# Side-chain replacements in a minibinder against ferric uptake regulation protein

The binder covers a mostly helical surface of the ferric uptake regulation protein from Thermoproteaceae, with some strand and loop alongside. This surface presents aromatic, small polar and charged side chains to two helices and a connecting loop of the 66-residue minibinder.

Target sequence: METFNLLKEKGYRLTPQRMEVVKIVLDKLEKREHPTFNDIVNEVKARMPSISASTVYNILRLLEENGIVVSFENNGRTYYDKAEPHINVVCIDSDKVIDVEDGELISLFKSKGIRPISIVVKAVCS

Starting binder: QPLFTFDLDLADYDTAEAFIEALEREADRRLDYIKAENGYFSDETEDRFEAYMREVFRLERRLLRQ

This is the structural model for those sequences.
Amino acid sequence: METFNLLKEKGYRLTPQRMEVVKIVLDKLEKREHPTFNDIVNEVKARMPSISASTVYNILRLLEENGIVVSFENNGRTYYDKAEPHINVVCIDSDKVIDVEDGELISLFKSKGIRPISIVVKAVCS
Amino acid sequence: QPLFTFDLDLADYDTAEAFIEALEREADRRLDYIKAENGYFSDETEDRFEAYMREVFRLERRLLRQ
Repeated sequence: METFNLLKEKGYRLTPQRMEVVKIVLDKLEKREHPTFNDIVNEVKARMPSISASTVYNILRLLEENGIVVSFENNGRTYYDKAEPHINVVCIDSDKVIDVEDGELISLFKSKGIRPISIVVKAVCS
Repeated sequence: QPLFTFDLDLADYDTAEAFIEALEREADRRLDYIKAENGYFSDETEDRFEAYMREVFRLERRLLRQ
């Protein structure tokens, strides 16, 4: 509801079909699985077989431009996540993405007047 | 050999929207064809599709916002 109102207020044309795609994408991202583009396409097509991969991509870009979704890269692959204050560690020595919960680090940014919607750390994890 | 390169010309379309839709449709057809032929598509194919769609999205914003 709030997501759709925000997007409509910014002038985006959201058909009922596109709104359903948005719901599927956001529900998948709530699981914190860090899906790739293809993972999301497969989830959408499982529920809406007629939806094209290009439609899914356009929805993801729309959500990212509006700070609802974030993406990050590891070894040339793009991973998607919901935009929220938490930390993802991208292990450059593997394909792993690790969720780190650190409320003190988030609070430190807030004390400096910075409200993060994603923190990505590229690291050696082994 | 580029996986997602199509011989489409903006001048052949009535609107910029129609041109963008054609670029998207051709890429979708190519991706569907690859999956139908092989039963799957590789990580590289996915990455090239996403890169192509990123350029189409940037082009759409330039054409429709100008």

All structures and binding outcomes here are computed, not measured. Each step is compared with the working design, the best variant up to that point.

## 1. D28A/F41D

Does D28A/F41D impair binding to the target?

Yes, predicted binding is severely impaired. Binder D28 hydrogen-bonds to target S52 and S54, while binder F41 rests against target N38. The variant has no reliable modelled placement, and either replacement could be responsible.

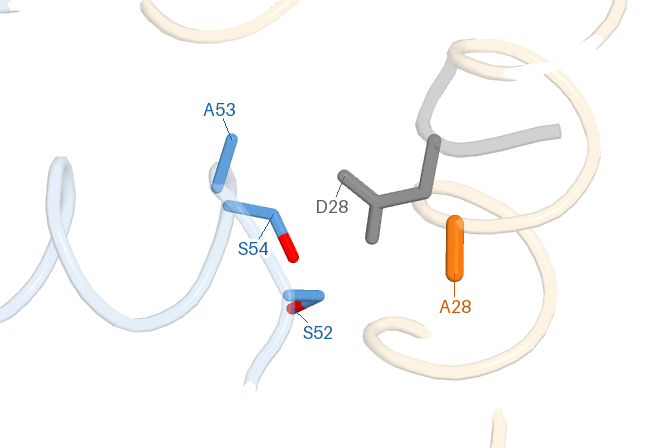
D28A beside target S52, A53 and S54, with the old side chain gray, the new one orange and target residues blue. Only one of the repeated predictions is pictured each time, with dashes for its possible hydrogen bonds; the text follows the consensus of the predictions, so the two can differ.

## 2. L31F

If the binder carried L31F, would its binding get stronger?

No, it is predicted to stay about the same. In the first helix, binder L31 only grazes target A53. Phenylalanine packs against both A53 and target V41 without evident benefit, so leucine stays.

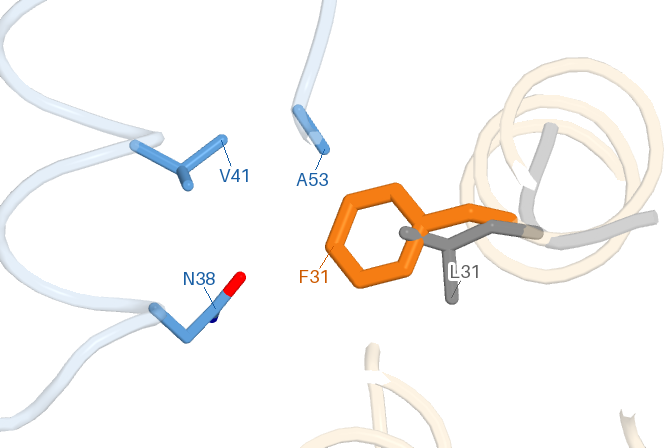
L31F beside target N38, V41 and A53.

## 3. D28T/L31W

What does D28T/L31W do to complex formation?

Complex formation is predicted to be strongly disfavoured. No dependable binding arrangement emerges. Threonine may fail to reproduce the hydrogen bonds of binder D28, or tryptophan may be too bulky beside target A53.

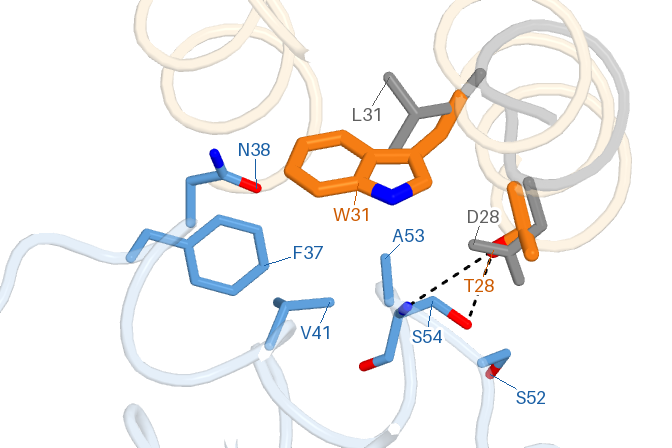
D28T/L31W with target F37, N38, V41, S52, A53 and S54.

## 4. M53F

Up, down, or flat: binding after M53F?

Sharply down, in the prediction. In the second helix, binder M53 lies against target S54 and Y57. With phenylalanine the placement becomes uncertain, perhaps because a rigid ring cannot fit where flexible methionine does.

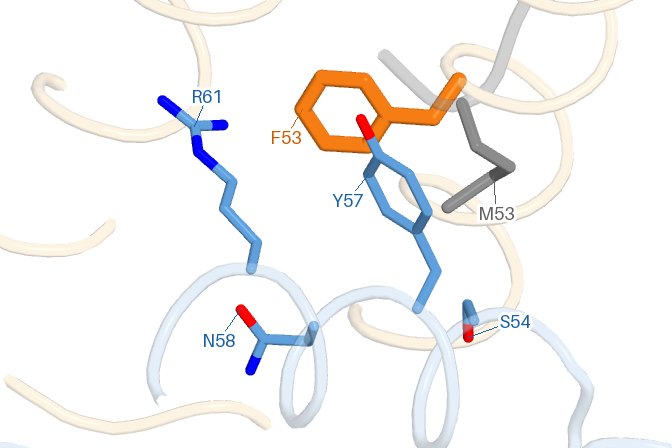
M53F beside target S54, Y57, N58 and R61.

## 5. F49H

Should we expect F49H to leave binding intact, or change it?

Expect a large change for the worse. Binder F49 packs against target F37, A53 and S54, and the variant cannot be reliably positioned. Histidine's smaller, more polar ring probably suits this largely nonpolar patch poorly.

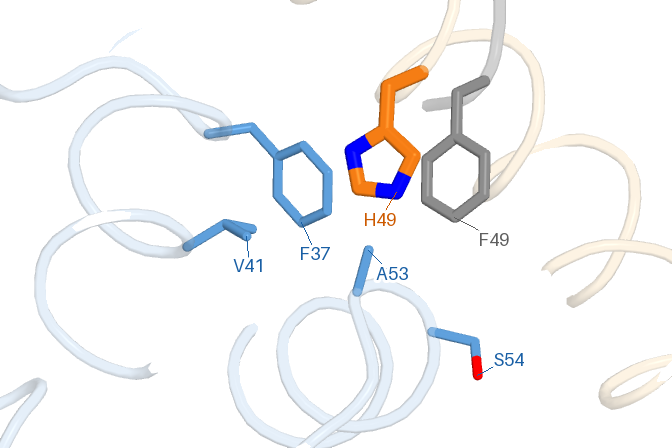
F49H, laid onto the earlier design's pose, near target F37, V41, A53 and S54.

## 6. R61L

Does R61L impair binding?

Yes, modelled binding is far worse. Binder R61 forms a salt bridge with target E65, which uncharged leucine cannot make. That loss may help explain why no convincing complex emerges.

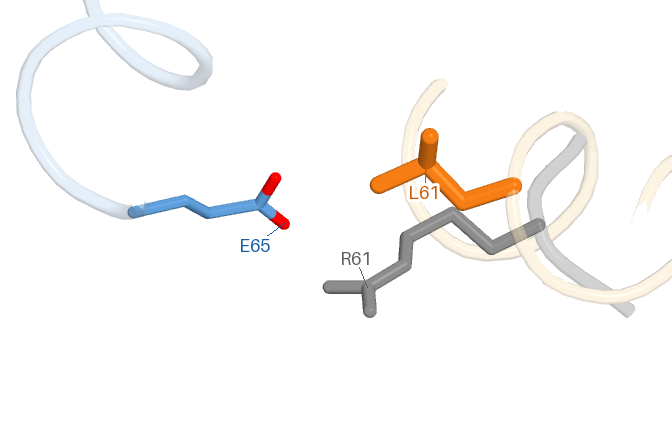
R61L, laid onto the earlier design's pose, near target E65.

## 7. R54E

If the binder carried R54E, would its binding get stronger?

Yes, it is predicted to get stronger. Binder R54 puts a positive charge close to target R61. Glutamate instead forms a salt bridge with that arginine and hydrogen-bonds to target Y57, so the gain plausibly comes from turning repulsion into attraction.

Elsewhere, binder E50 switches its hydrogen bond from target Y80 to T78, and binder D47 loses its salt bridge with target R77. R54E joins the working design.

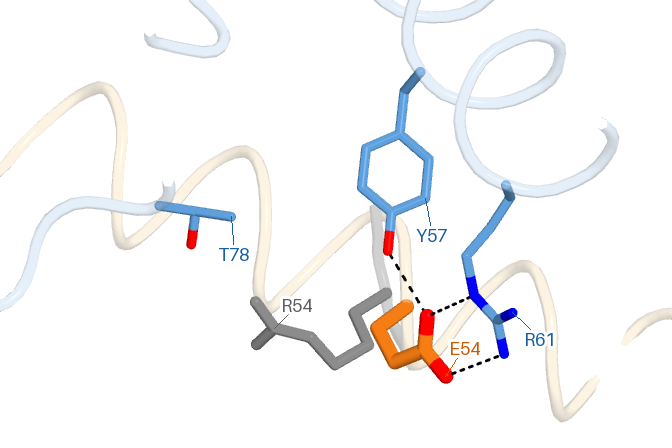
R54E beside target Y57, R61 and T78.

## 8. F57Y

What does F57Y do to complex formation?

It is predicted to have little effect. Either ring lies against target R61. Tyrosine adds a hydrogen bond to target E65, which may merely replace bonds to water. The binder keeps F57.

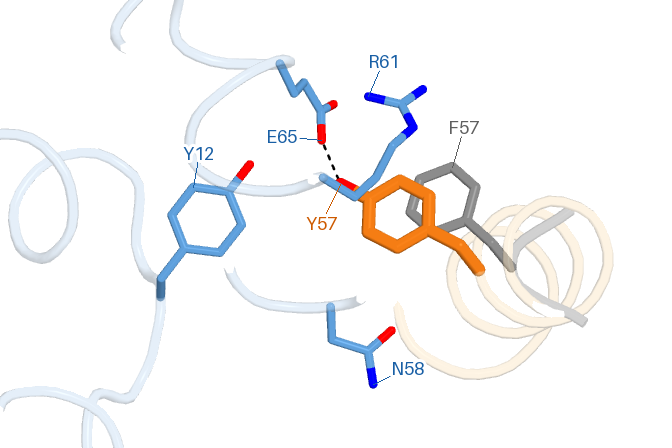
F57Y beside target Y12, N58, R61 and E65.

## 9. M53T

Up, down, or flat: binding after M53T?

Predicted binding is far down. The binder has no trustworthy placement. Short, branched threonine probably cannot match methionine's reach across target S54 and Y57, and it is also less suited to a helix.

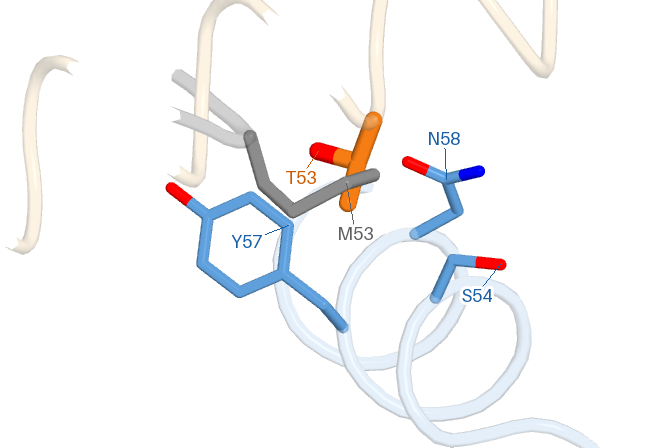
M53T beside target S54, Y57 and N58.

## 10. F49V/E50Q

Should we expect F49V/E50Q to leave binding intact, or change it?

Expect it to become much worse. Binder F49 and E50 both touch target F37, with E50 also reaching target Y57 and T78. The variant yields no reliable complex. Losing the phenyl ring is a plausible cause, but its effect cannot be separated from that of E50Q.

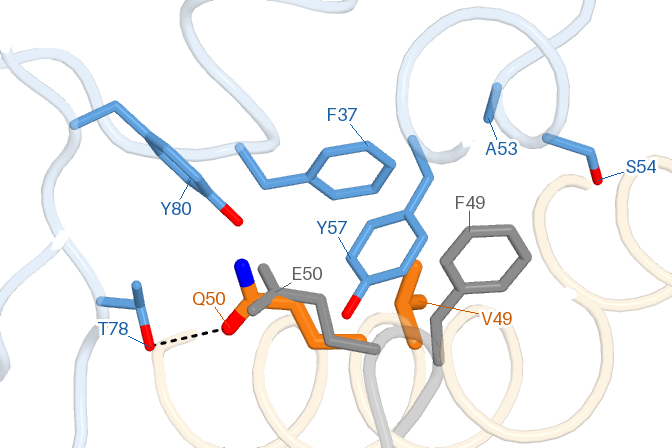
F49V/E50Q with target F37, A53, S54, Y57, T78 and Y80.

## 11. D47T/F49V

Does D47T/F49V impair binding?

Yes, heavily, according to the prediction. Again the binding arrangement is uncertain. Binder D47 only brushes target G76 and R77, so suspicion falls on F49V, shared with the previous step, although neither step isolates it.

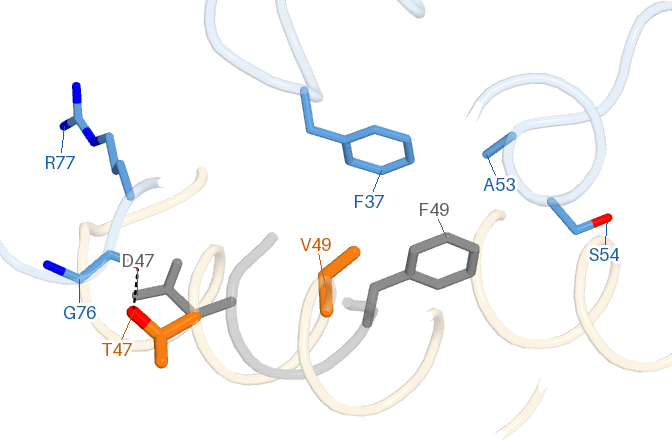
D47T/F49V with target F37, A53, S54, G76 and R77.

## 12. E50L

If the binder carried E50L, would its binding get stronger?

Yes, computed binding improves. Leucine gives up the hydrogen bond to target T78 but still packs against target F37 and Y57. Those rings probably favor a nonpolar neighbour over a partly buried charge.

The gain comes even though binder E46 loses its packing against target N38, and binder D47 now lies near the similarly charged target E73. E50L is carried forward.

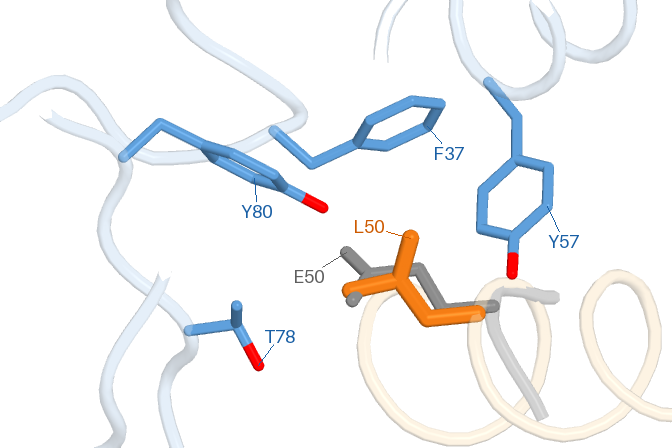
E50L beside target F37, Y57, T78 and Y80.

## 13. K35Y/R61T

What does K35Y/R61T do to complex formation?

The complex is predicted to be much less favoured. In the working design, binder K35 hydrogen-bonds to target N42 and binder R61 pairs with target E65. The variant cannot be placed with confidence. This echoes R61L, although K35Y may contribute.

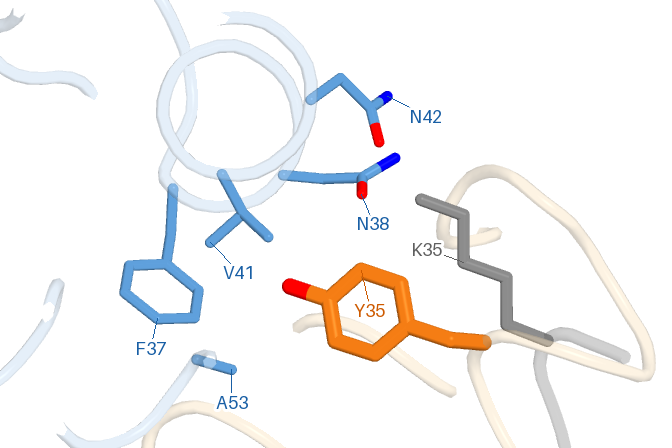
K35Y, laid onto the earlier design's pose, near target N38, V41 and N42.

## 14. F41I/D47A

Up, down, or flat: binding after F41I/D47A?

Up, in the prediction. In the binder's loop, isoleucine preserves the contact with target N38. Alanine scarcely touches target G76, but removes the negative charge near target E73 and suits a helix. Reduced repulsion is a reasonable explanation, though neither replacement is tested alone. Both enter the working design.

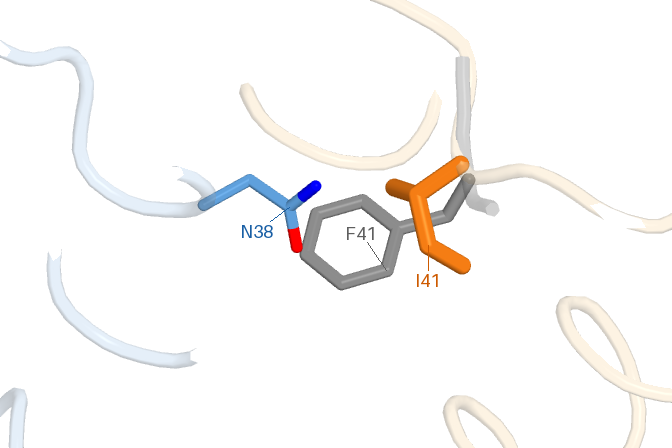
F41I beside target N38.

## 15. M53F

Should we expect M53F to leave binding intact in this working design, or change it?

Expect a steep decline. As in step 4, replacing the methionine against target S54 and Y57 leaves no credible placement. The intervening replacements apparently do nothing to accommodate the ring.

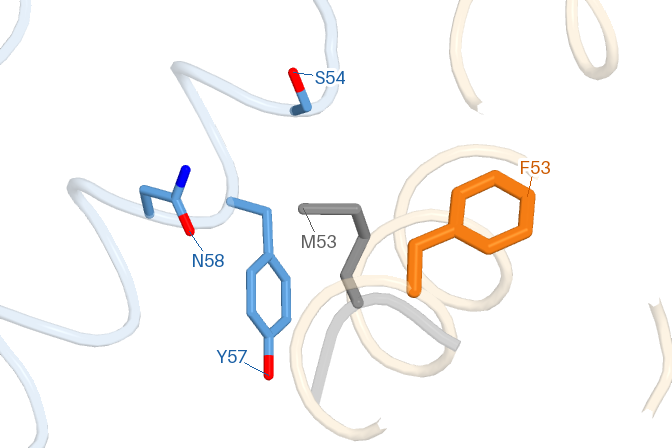
M53F, laid onto the earlier design's pose, near target S54, Y57 and N58.

## 16. D32E/F57Y

Does D32E/F57Y impair binding?

No, predicted binding is about the same. Either acid at binder position 32 forms a salt bridge with target K45, and the new tyrosine again hydrogen-bonds to target E65. Neither replacement is kept.

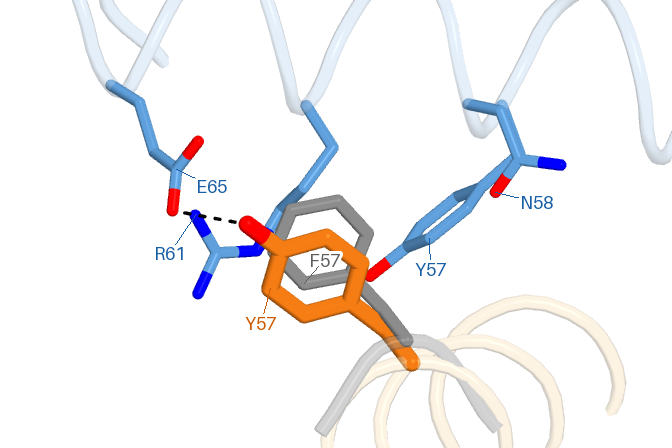
F57Y beside target Y57, N58, R61 and E65.

## 17. E24Q

If the binder carried E24Q, would its binding get stronger?

No, it is predicted to weaken. Like glutamate, glutamine touches target S54 and hydrogen-bonds to target N58, so local contacts do not explain the decline. Farther away, the backbone hydrogen bond between binder E54 and target Y57 disappears, as does the salt bridge between binder R61 and target E65. The binder keeps E24.

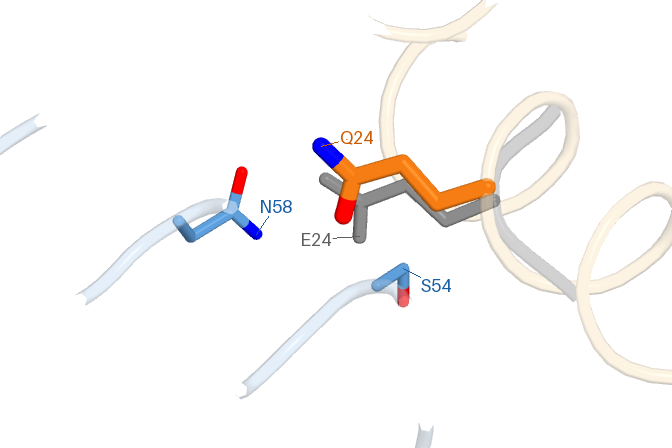
E24Q beside target S54 and N58.

## 18. E46F

What does E46F do to complex formation?

Complex formation is predicted to be essentially unaffected. Phenylalanine keeps contact with target F37 and N38 and adds V41, but loses the hydrogen bond to the N38 backbone. Among other shifts, binder D43 gains a hydrogen bond to target N38 while binder K35 loses one to target N42. Gains and losses may cancel, and E46 stays.

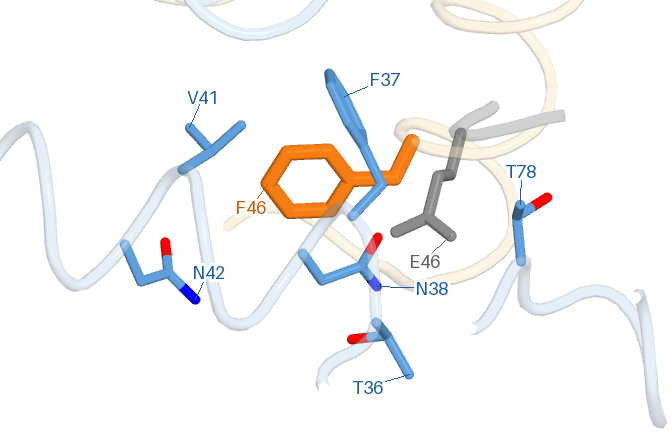
E46F beside target F37, N38, V41 and N42.

## What this target wants from a binder

The best design carries F41I/D47A/E50L/R54E and is predicted to bind far better than the start, with a confidently modelled interface.

Final binder: QPLFTFDLDLADYDTAEAFIEALEREADRRLDYIKAENGYISDETEARFLAYMEEVFRLERRLLRQ

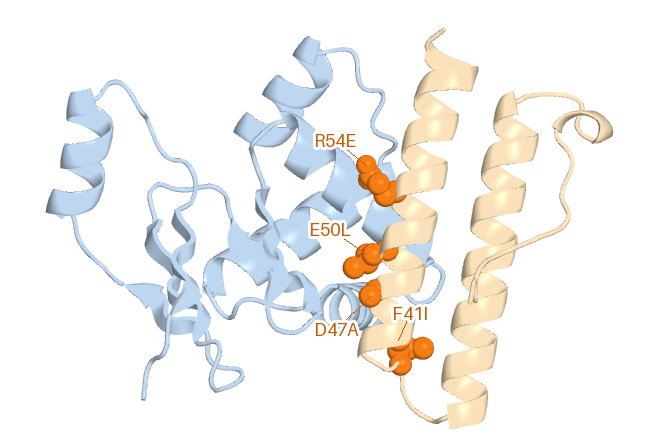
The final complex, with the target pale blue, the binder pale orange and side chains that differ from the start as orange spheres.

The predictions favor a nonpolar centre on the binder's second helix, where F49, L50 and M53 cover target F37, A53, S54 and Y57. Shape appears to matter: position 49 does best with phenylalanine, and position 53 with long, flexible methionine.

Around that centre, they favor complementary polar groups. Binder E24 hydrogen-bonds to target N58, and binder D28 to target S52 and S54. The binder's acidic D32, D43 and E54 meet target K45, R77 and R61 respectively, while binder R61 meets target E65. Binder I41 and small, neutral A47 are favoured as a pair.

The predictions argue against like charges facing across the interface, against E24Q, F49H, M53F, M53T and R61L, and, less directly, against replacing binder D28 or introducing F49V. Extra contacts from aromatic replacements at binder positions 31, 46 and 57 bring no clear predicted advantage.